# Redesigning a two-helix minibinder, one variant at a time

The target is a GyrI-like domain-containing protein from a Verrucomicrobiae bacterium.

Target sequence: MLSPLTIETVPAQPAAVIRLTISRDEIQETMCPAISELMEAVTSQGIGPVGPLYSYHFRIFPEGFDFEAGVPVSSPVQPVGRVQAGELPAATAIRTVYTGPFEGLEAAWKAFKGLVDEAGHSLTGTVWEAYLTDPNQEPDSSKYQTQLNCTIA

Starting binder sequence: MKKTIDERYAEALQAFKDMLEMYKELRKYMDPDDEELIFLGRVIFYALAIIITALTLYKLFIKDDDDQ

Predicted starting complex, target first:
Amino acid sequence: MLSPLTIETVPAQPAAVIRLTISRDEIQETMCPAISELMEAVTSQGIGPVGPLYSYHFRIFPEGFDFEAGVPVSSPVQPVGRVQAGELPAATAIRTVYTGPFEGLEAAWKAFKGLVDEAGHSLTGTVWEAYLTDPNQEPDSSKYQTQLNCTIA
Amino acid sequence: MKKTIDERYAEALQAFKDMLEMYKELRKYMDPDDEELIFLGRVIFYALAIIITALTLYKLFIKDDDDQ
């Protein structure tokens, strides 16, 4: 289920980030170590999280992915391992919130793309997601909330 | 050696379900305020969410693949 589409202008948000340029075959084994590294840095330095963890997708290409995993923070992270100080960039974005299990995420993105097209925009900008659910507080997968975003030209 | 994007997507969804079921079982037997358990649950959840998201976006934006 998608919330009504909105257009939001949002400021840059400081974040601890890990940039990943990885193949299709690498993503499943790469992500747990990366997320652990990212969250450990943020919690151990006492700087957040101050917002939802997100994925920001620079390129998707036939061989793989180029994206950042990020956690909003109250002050710049001191770099450690792969973790760097960065930001969720300022943007004007068309946005929706998908409520439901991750099995429905493909259908949600297809529907979102269709609605963006009908509104006279295109998904030619950068896409990113914020994961609004804390799994420790919400055991019911039908209630997961995932924010879908596309910058508009 | 080369898996299709649909096979990788199905594997990611199954891994997510299996890990969440295991996490829910551990929560029944452990202190719900155990900080290491809470941290582990978040790592698993967000890692699998990003895997599923990346594969979803791949399926949406990339048409040229051996089987899709």

The structures and the effects described here are all computed, with each effect judged from the predicted binding interface rather than measured in an experiment.

## R8K and Y46L

The starting design is the first running best. In binder helix 1, R8 forms a salt bridge with the target's D25 and hydrogen bonds to Q28. In helix 2, Y46 lies against M39, L53 and Y131, and its side chain hydrogen bonds to the backbone of T133. This variant makes R8 a lysine and Y46 a leucine.

Predicted binding is unchanged, so neither substitution is carried forward. K8 keeps the salt bridge with D25 but loses the bonds to Q28, while L46 still covers L53 and Y131. Perhaps keeping the positive charge at 8 and a nonpolar side chain at 46 preserves enough of the original chemistry.

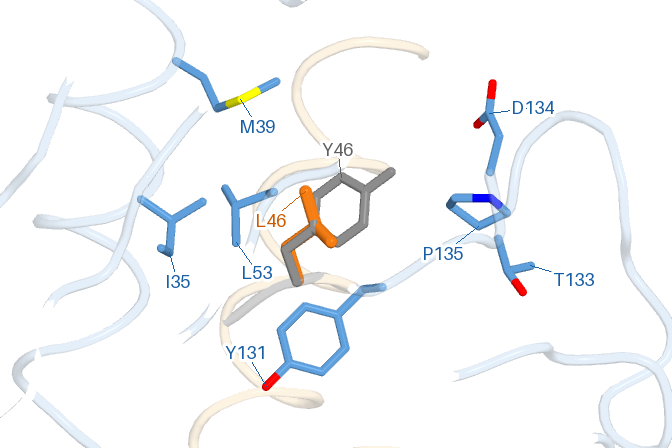
Close-up of Y46L, with the old side chain in gray, the new one in orange and the target's I35, M39, L53, Y131, T133, D134 and P135 in blue. In every panel, a dashed line is a polar contact in that particular model; the text counts only contacts that most of the models share.

## T56Y and L57I

These neighbors sit in helix 2. T56 touches the target's E106 and W109, and L57 fills a nonpolar patch made by H57, I60, W109 and V127. The variant places tyrosine at 56 and isoleucine at 57.

Predicted affinity falls sharply, and the running best stays as it was. Y56 now meets L105 and E106, and I57 keeps H57, I60 and V127, but both positions lose W109. Giving up contact with that large aromatic residue is a likely cause, though the pair cannot show which substitution matters more.

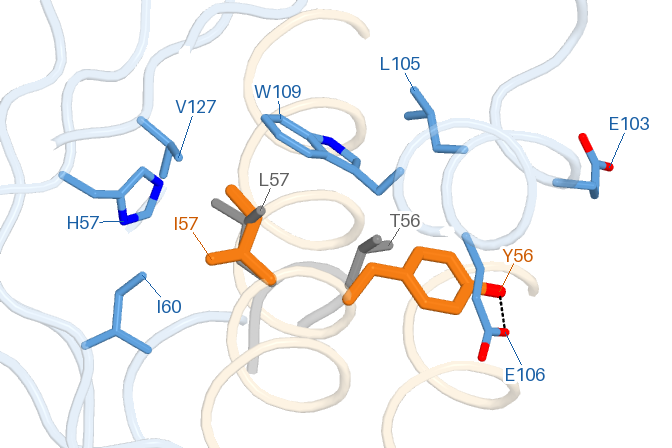
Close-up of T56Y and L57I beside the target's H57, I60, E103, L105, E106, W109 and V127.

## K3R and K59L

K3, in the binder's first loop, makes a backbone hydrogen bond to the target's R24. K59, late in helix 2, forms a salt bridge with E106. Here K3 becomes arginine and K59 becomes leucine, which removes a charge.

Against the running best, predicted binding is unchanged, and the original residues stay. R3 trades its backbone bond for a salt bridge with D25, while L59 still rests on E106 without pairing with its charge. The salt bridge gained at one position may offset the one lost at the other.

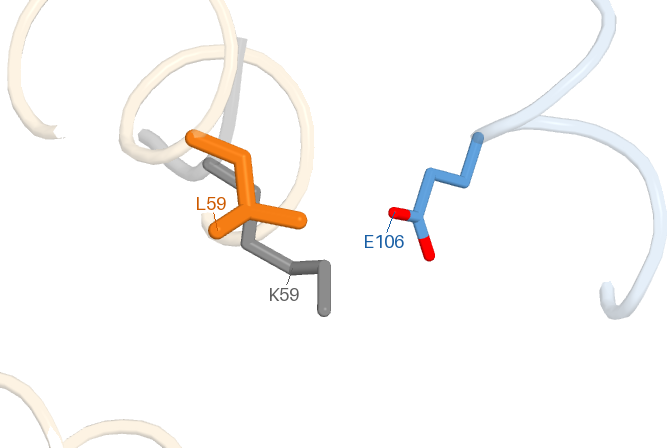
Close-up of K59L beside the target's E106.

## K24R and R27K

Both positions lie near the end of helix 1. K24 comes close to the target's P139 without settling there, and R27 hydrogen bonds to N136. The variant swaps one positively charged residue for another at each site.

The new contacts look richer, yet predicted affinity neither rises nor falls, and the running best is kept. The side chain of R24 in the binder bonds to the backbone of P139 and to Y144, and K27 bonds to both the side chain and backbone of N136. Hydrogen bonds at this polar edge may add little, perhaps because water can satisfy the same groups.

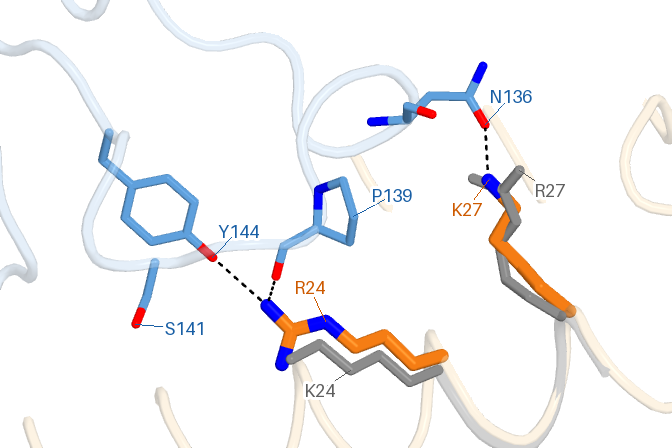
Close-up of K24R and R27K beside the target's N136, P139, S141 and Y144.

## I38L and I62F

I38, at the start of helix 2, lies against the target's N136 and makes a backbone hydrogen bond to it. I62, in the closing loop, covers I60, F61 and P62. Leucine replaces I38, and the larger, aromatic phenylalanine replaces I62.

Predicted binding is unchanged, so both isoleucines remain. L38 and F62 each touch the same target residues as before. One nonpolar side chain seems able to stand in for another at these two sites.

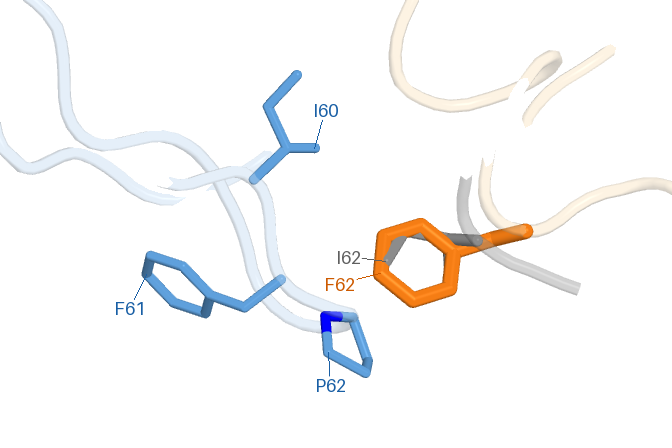
Close-up of I62F beside the target's I60, F61 and P62.

## L20V and F61L

L20, in helix 1, only approaches the target's Y144. F61, near the end of helix 2, rests on L123 and V127. Both residues become smaller here, to valine and leucine.

Again the prediction stays level with the running best, and nothing is carried forward. V20 remains just as loosely placed near Y144, and L61 makes only light contact with I60 and L123. The tolerance at 61 may reflect that leucine, though smaller, is still nonpolar.

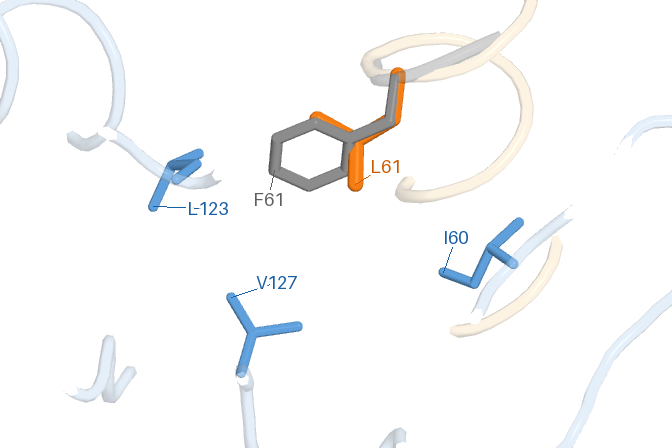
Close-up of F61L beside the target's I60, L123 and V127.

## K3W and I50Y

K3 offers its backbone hydrogen bond to the target's R24. I50, in the middle of helix 2, sits among M31, S55, F67 and Y131. Both are replaced by large aromatic residues, tryptophan at 3 and tyrosine at 50.

Predicted binding is unchanged, and the running best stands. W3 finds no lasting partner on the target. Y50 loses F67 but reaches I35, Y54 and A69, and its side chain hydrogen bonds to the backbone of Y54. These gains may simply balance the losses, which include contacts made by F16 in helix 1.

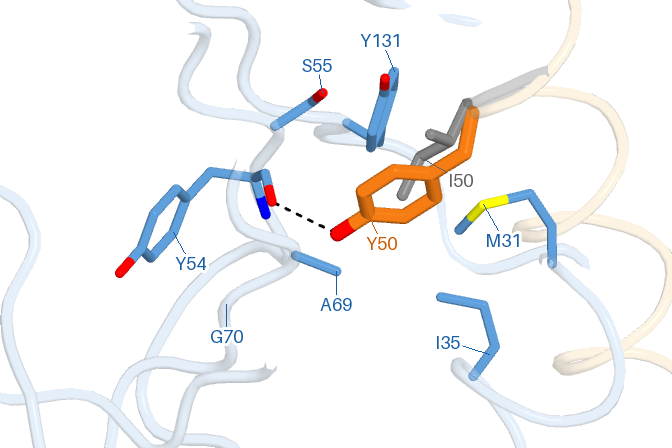
Close-up of I50Y beside the target's M31, I35, Y54, S55, A69, G70 and Y131.

## L20W and R27T

The variant returns to two helix 1 positions. L20 is loosely placed near the target's Y144, and R27 hydrogen bonds to N136. Tryptophan adds bulk at 20, while threonine shortens 27 and removes its charge.

Predicted affinity holds steady, so the running best is kept. W20 now lies against P135, whereas T27 makes no lasting contact. The new nonpolar contact may make up for the lost hydrogen bond.

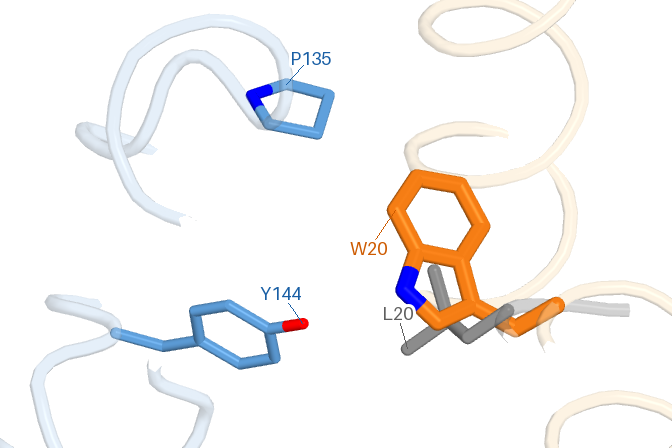
Close-up of L20W beside the target's P135 and Y144.

## A15T and I51V

A15, in helix 1, has no lasting contact with the target. I51, in helix 2, lies against I27, Q28 and M31. Threonine brings a hydroxyl group to 15, and valine trims 51 slightly.

Predicted binding is improved, and both substitutions enter the running best. T15 hydrogen bonds to the target's Q28, and V51 keeps all three of its predecessor's contacts. The added hydrogen bond is a plausible source of the gain, but the two changes were never separated.

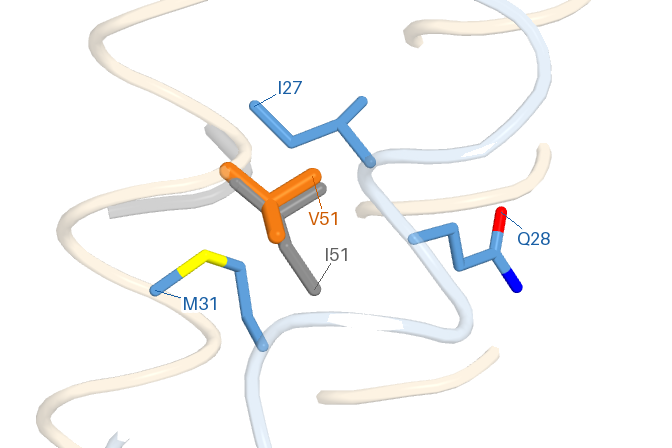
Close-up of I51V beside the target's I27, Q28 and M31.

## L13D and F61W

In the new running best, L13 of helix 1 lies against the target's E103, and F61 of helix 2 rests on L123. Aspartate replaces L13, and tryptophan replaces F61.

Predicted affinity falls sharply, and neither substitution is kept. W61 gains W109 and K113 while holding L123, but D13 makes no lasting contact, and R8 loses its salt bridge with D25. A negative charge placed near the acidic E103 is probably unfavorable, although the effect of W61 cannot be separated from it.

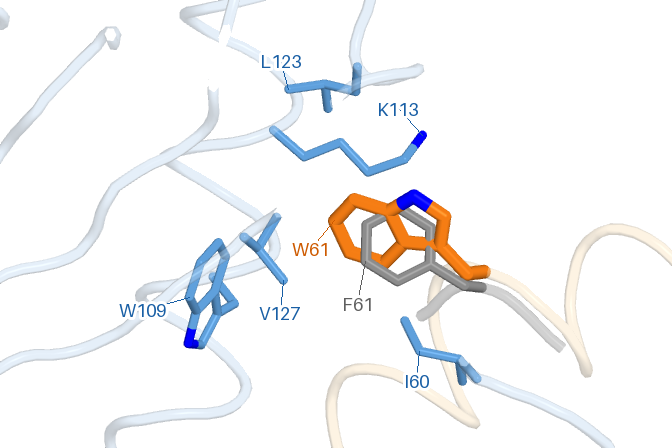
Close-up of F61W beside the target's I60, W109, K113, L123 and V127.

## A12L and Y46I

A12, in helix 1, touches the target's Q28. Y46, in helix 2, now covers I35, M39, L53 and Y131. The variant enlarges 12 to leucine and replaces the aromatic ring at 46 with isoleucine.

The prediction is a large fall in affinity, so A12 and Y46 stay. L12 adds contact with I27, and I46 loses only M39, a loss that Y46L also showed without a penalty. The direct contacts therefore don't explain the result. Crowding by the larger residue at 12 is one possibility, since the nearby T15 loses its bond to Q28.

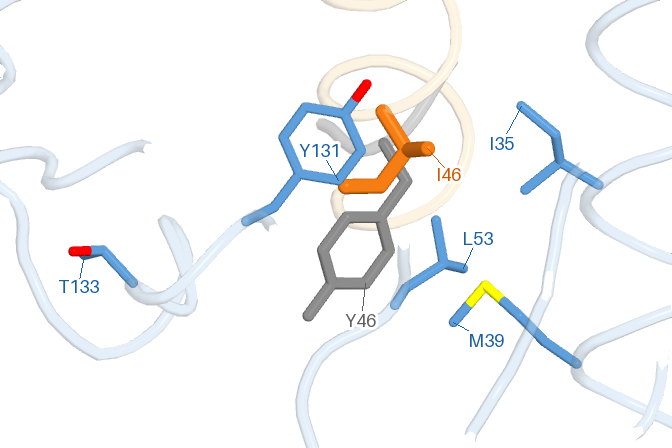
Close-up of Y46I beside the target's I35, M39, L53, Y131 and T133.

## K3R and I52R

K3 again provides a backbone hydrogen bond to the target's R24, and I52 in helix 2 lies against L105. Arginine goes in at both positions.

Predicted binding is reduced, and the running best is unchanged. R3 loses its bond, while R52 spreads over F102, E103 and L105. Extra contacts do not rescue the variant, perhaps because a charged side chain is costly to place against the nonpolar F102 and L105. K3R was also present in an earlier variant that showed no change, though in a different background.

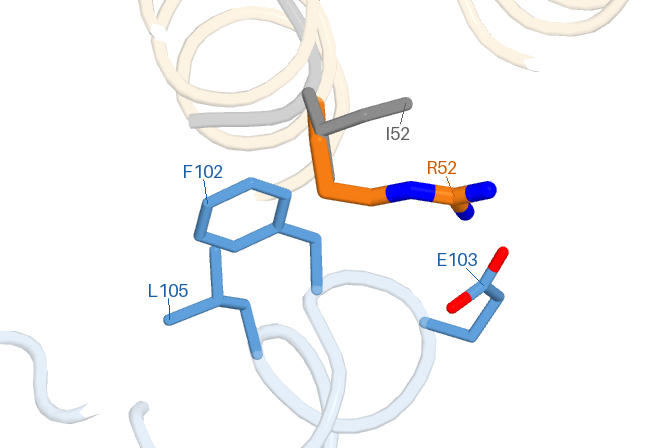
Close-up of I52R beside the target's F102, E103 and L105.

## I50L and L55A

I50 sits among the target's M31, S55, F67 and Y131. One helical turn or so further on, L55 comes near I27 and F65 without firm contact. Leucine replaces I50, and alanine cuts L55 back to a single methyl group.

Predicted affinity falls, and both original residues are retained. L50 gains I35 but loses F67, and A55 reaches nothing. Because I50Y also lost F67 without a predicted cost, the nonpolar bulk missing at 55 is the likelier reason, though still unproven.

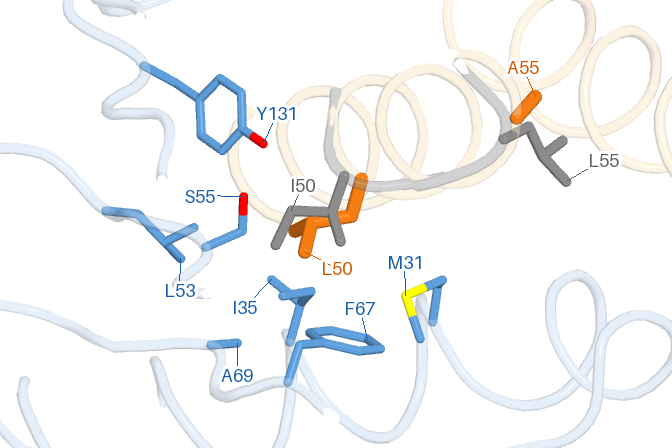
Close-up of I50L and L55A beside the target's M31, I35, L53, S55, F67, A69 and Y131.

## T4D and D64E

Both positions are in loops near the target's R24. T4 only approaches it, while D64 forms a salt bridge with it. Aspartate adds a negative charge at 4, and glutamate lengthens the acid at 64.

Predicted binding is unchanged, and neither substitution is adopted. D4 stays near R24 without a firm contact, and E64 loses the salt bridge. That bond may contribute little, as charges in flexible, exposed loops often do.

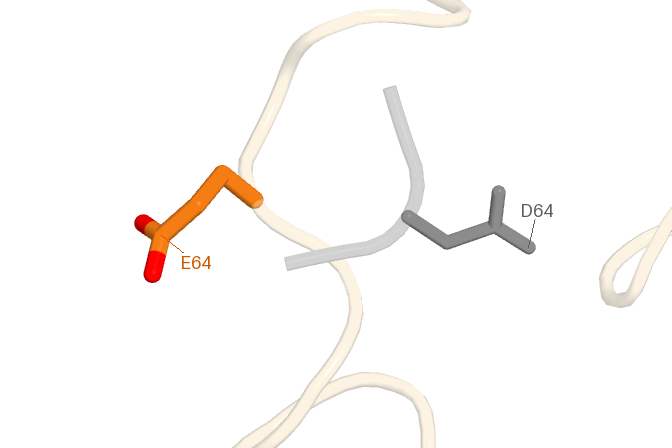
Close-up of D64E, with the old binder laid onto the new pose and no target residue close enough to be drawn.

## K59R and F61L

K59 pairs with the target's E106, and F61 rests on L123. Arginine keeps the positive charge at 59, while leucine is placed at 61, this time in the improved background.

Predicted affinity is level with the running best, which is retained. R59 preserves the salt bridge, and L61 has only light contact with I60 and L123. Conserved charge at one site and conserved nonpolar character at the other may account for the tolerance.

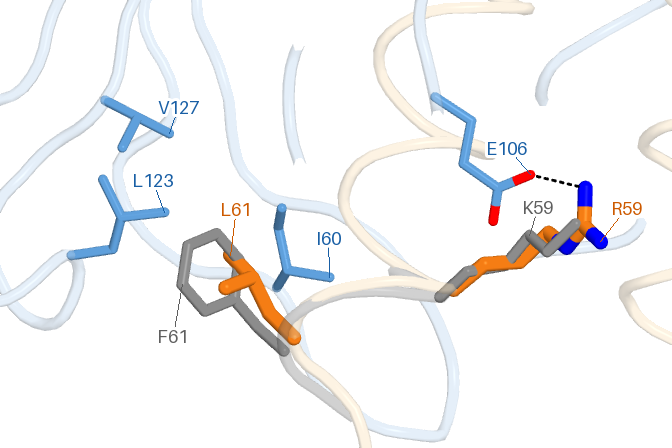
Close-up of K59R and F61L beside the target's I60, E106, L123 and V127.

## I5M and A12K

I5, at the start of helix 1, lies close to the target's R24, and A12 touches Q28. Methionine is a flexible nonpolar replacement at 5. Lysine adds both length and charge at 12.

Predicted binding is reduced, so neither change is kept. M5 settles on R24 and K12 still meets Q28, but K3, R8 and L13 each lose a contact. The larger side chain at 12 may disturb how helix 1 sits, an inference that would also suit A12L.

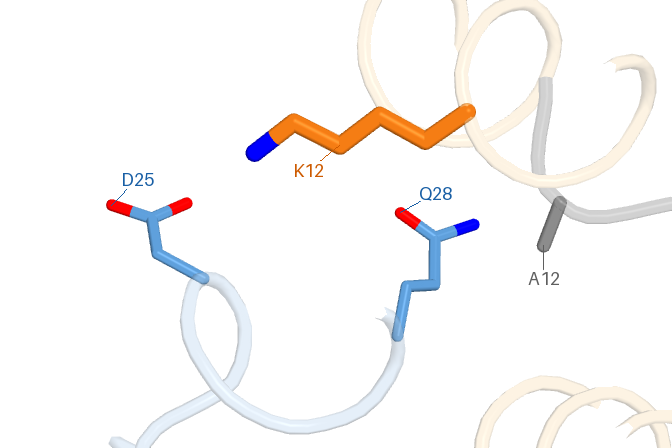
Close-up of A12K beside the target's D25 and Q28.

## K2R and L55F

K2, in the first loop, has no lasting contact in the running best. L55, in helix 2, hovers near the target's I27 and F65. Arginine retains the charge at 2, and phenylalanine enlarges the nonpolar side chain at 55.

Predicted affinity rises, and both substitutions join the running best. R2 forms salt bridges with D25 and E63, despite lying close to the like-charged R24, and F55 now rests firmly on I27 and F65. Opposite charges at one site and greater nonpolar contact at the other could each help, but their shares are unknown.

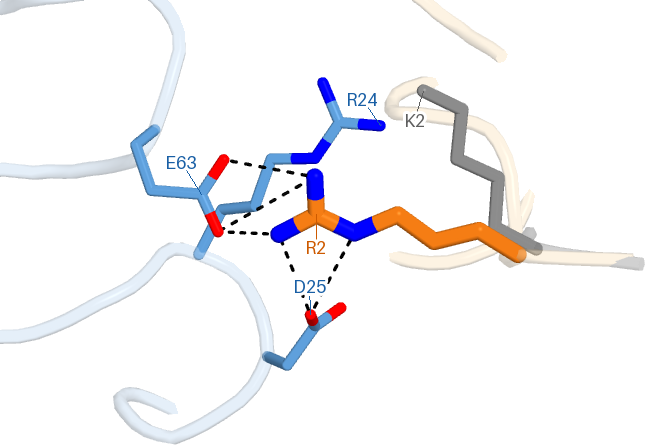
Close-up of K2R beside the target's R24, D25 and E63.

## A47V and F61H

A47, in helix 2, fits against the target's M31 and C32, and F61 rests on L123. Valine makes 47 slightly larger, and histidine gives 61 a more polar ring.

Predicted affinity falls sharply, and the running best is preserved. V47 adds I35 to its contacts, while H61 holds nothing. Losing L123 is not a full explanation, because F61L weakened that contact at no predicted cost. The polarity of histidine in a nonpolar spot may matter, but a role for V47 cannot be excluded.

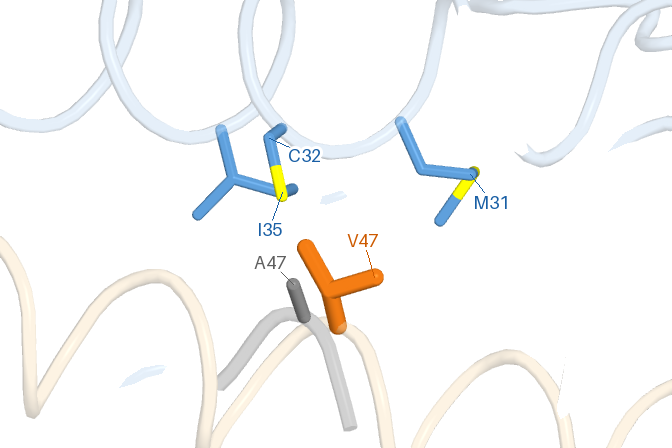
Close-up of A47V beside the target's M31, C32 and I35.

## E11D and R27M

E11, in helix 1, lies near the target's Q28, and the side chain of R27 hydrogen bonds to the backbone of N136. Aspartate shortens the acid at 11, and methionine removes the charge at 27.

Predicted binding is reduced, so E11 and R27 remain. D11 is still near Q28, and M27 makes no lasting contact. R27T also lost its bond to N136 without a predicted penalty, so that loss alone does not explain the fall, and the contacts leave the cause open.

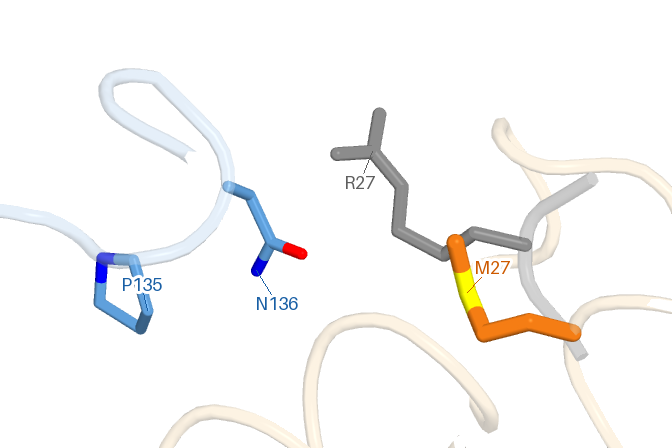
Close-up of R27M beside the target's P135 and N136.

## The final design

The overall best is the running best that carries A15T, I51V, K2R and L55F. Its predicted affinity is far above that of the starting design.

Final binder sequence: MRKTIDERYAEALQTFKDMLEMYKELRKYMDPDDEELIFLGRVIFYALAIVITAFTLYKLFIKDDDDQ

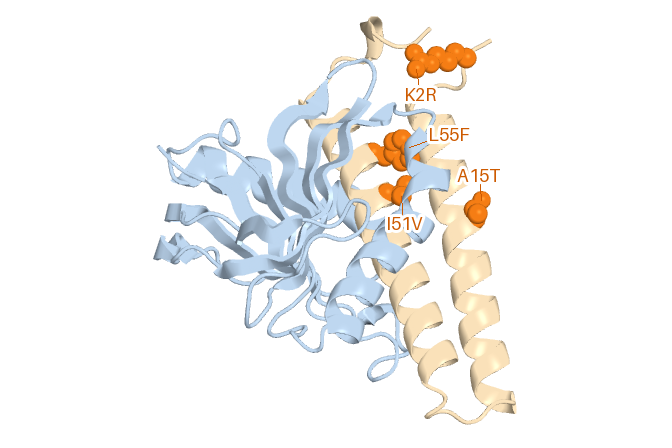
The whole final complex, with the target in pale blue, the binder in pale orange and the side chains that differ from the start shown as orange spheres.

## What this target wants from a binder

The predictions favor a helix 2 with a nonpolar face. Positions 43, 47, 50, 51, 54, 55 and 57 meet a target surface that includes I27, M31, C32, I35, F65 and V127. Size matters locally. Phenylalanine at 55 appears in an improved variant and alanine in a weakened one, while valine serves well at 51. Leucine at 57 and threonine at 56 are the safer choices, since changing both lost W109 and brought a large predicted fall. At 52, isoleucine looks preferable to arginine.

Helix 1 appears to want a small residue at 12, as both larger replacements came with predicted losses, and a nonpolar one at 13, where aspartate would face E103. Threonine at 15 can reach Q28. Near D25 and E63, positive charge is well suited to positions 2 and 8, and at 8 lysine serves about as well as arginine.

Other sites are more forgiving. Position 59 accepts lysine, arginine or leucine, and 61 accepts phenylalanine or leucine, while tryptophan and histidine there accompanied large falls. Position 20 tolerates wide variation. Position 46 is less certain: leucine was neutral, but isoleucine fell together with A12L.

What to avoid, then, is charge against the nonpolar surface, acid beside E103 and added bulk at 12. Most of these lessons come from paired substitutions, so they are best treated as leads to test one at a time. It is also worth remembering that more contacts did not always mean stronger predicted binding.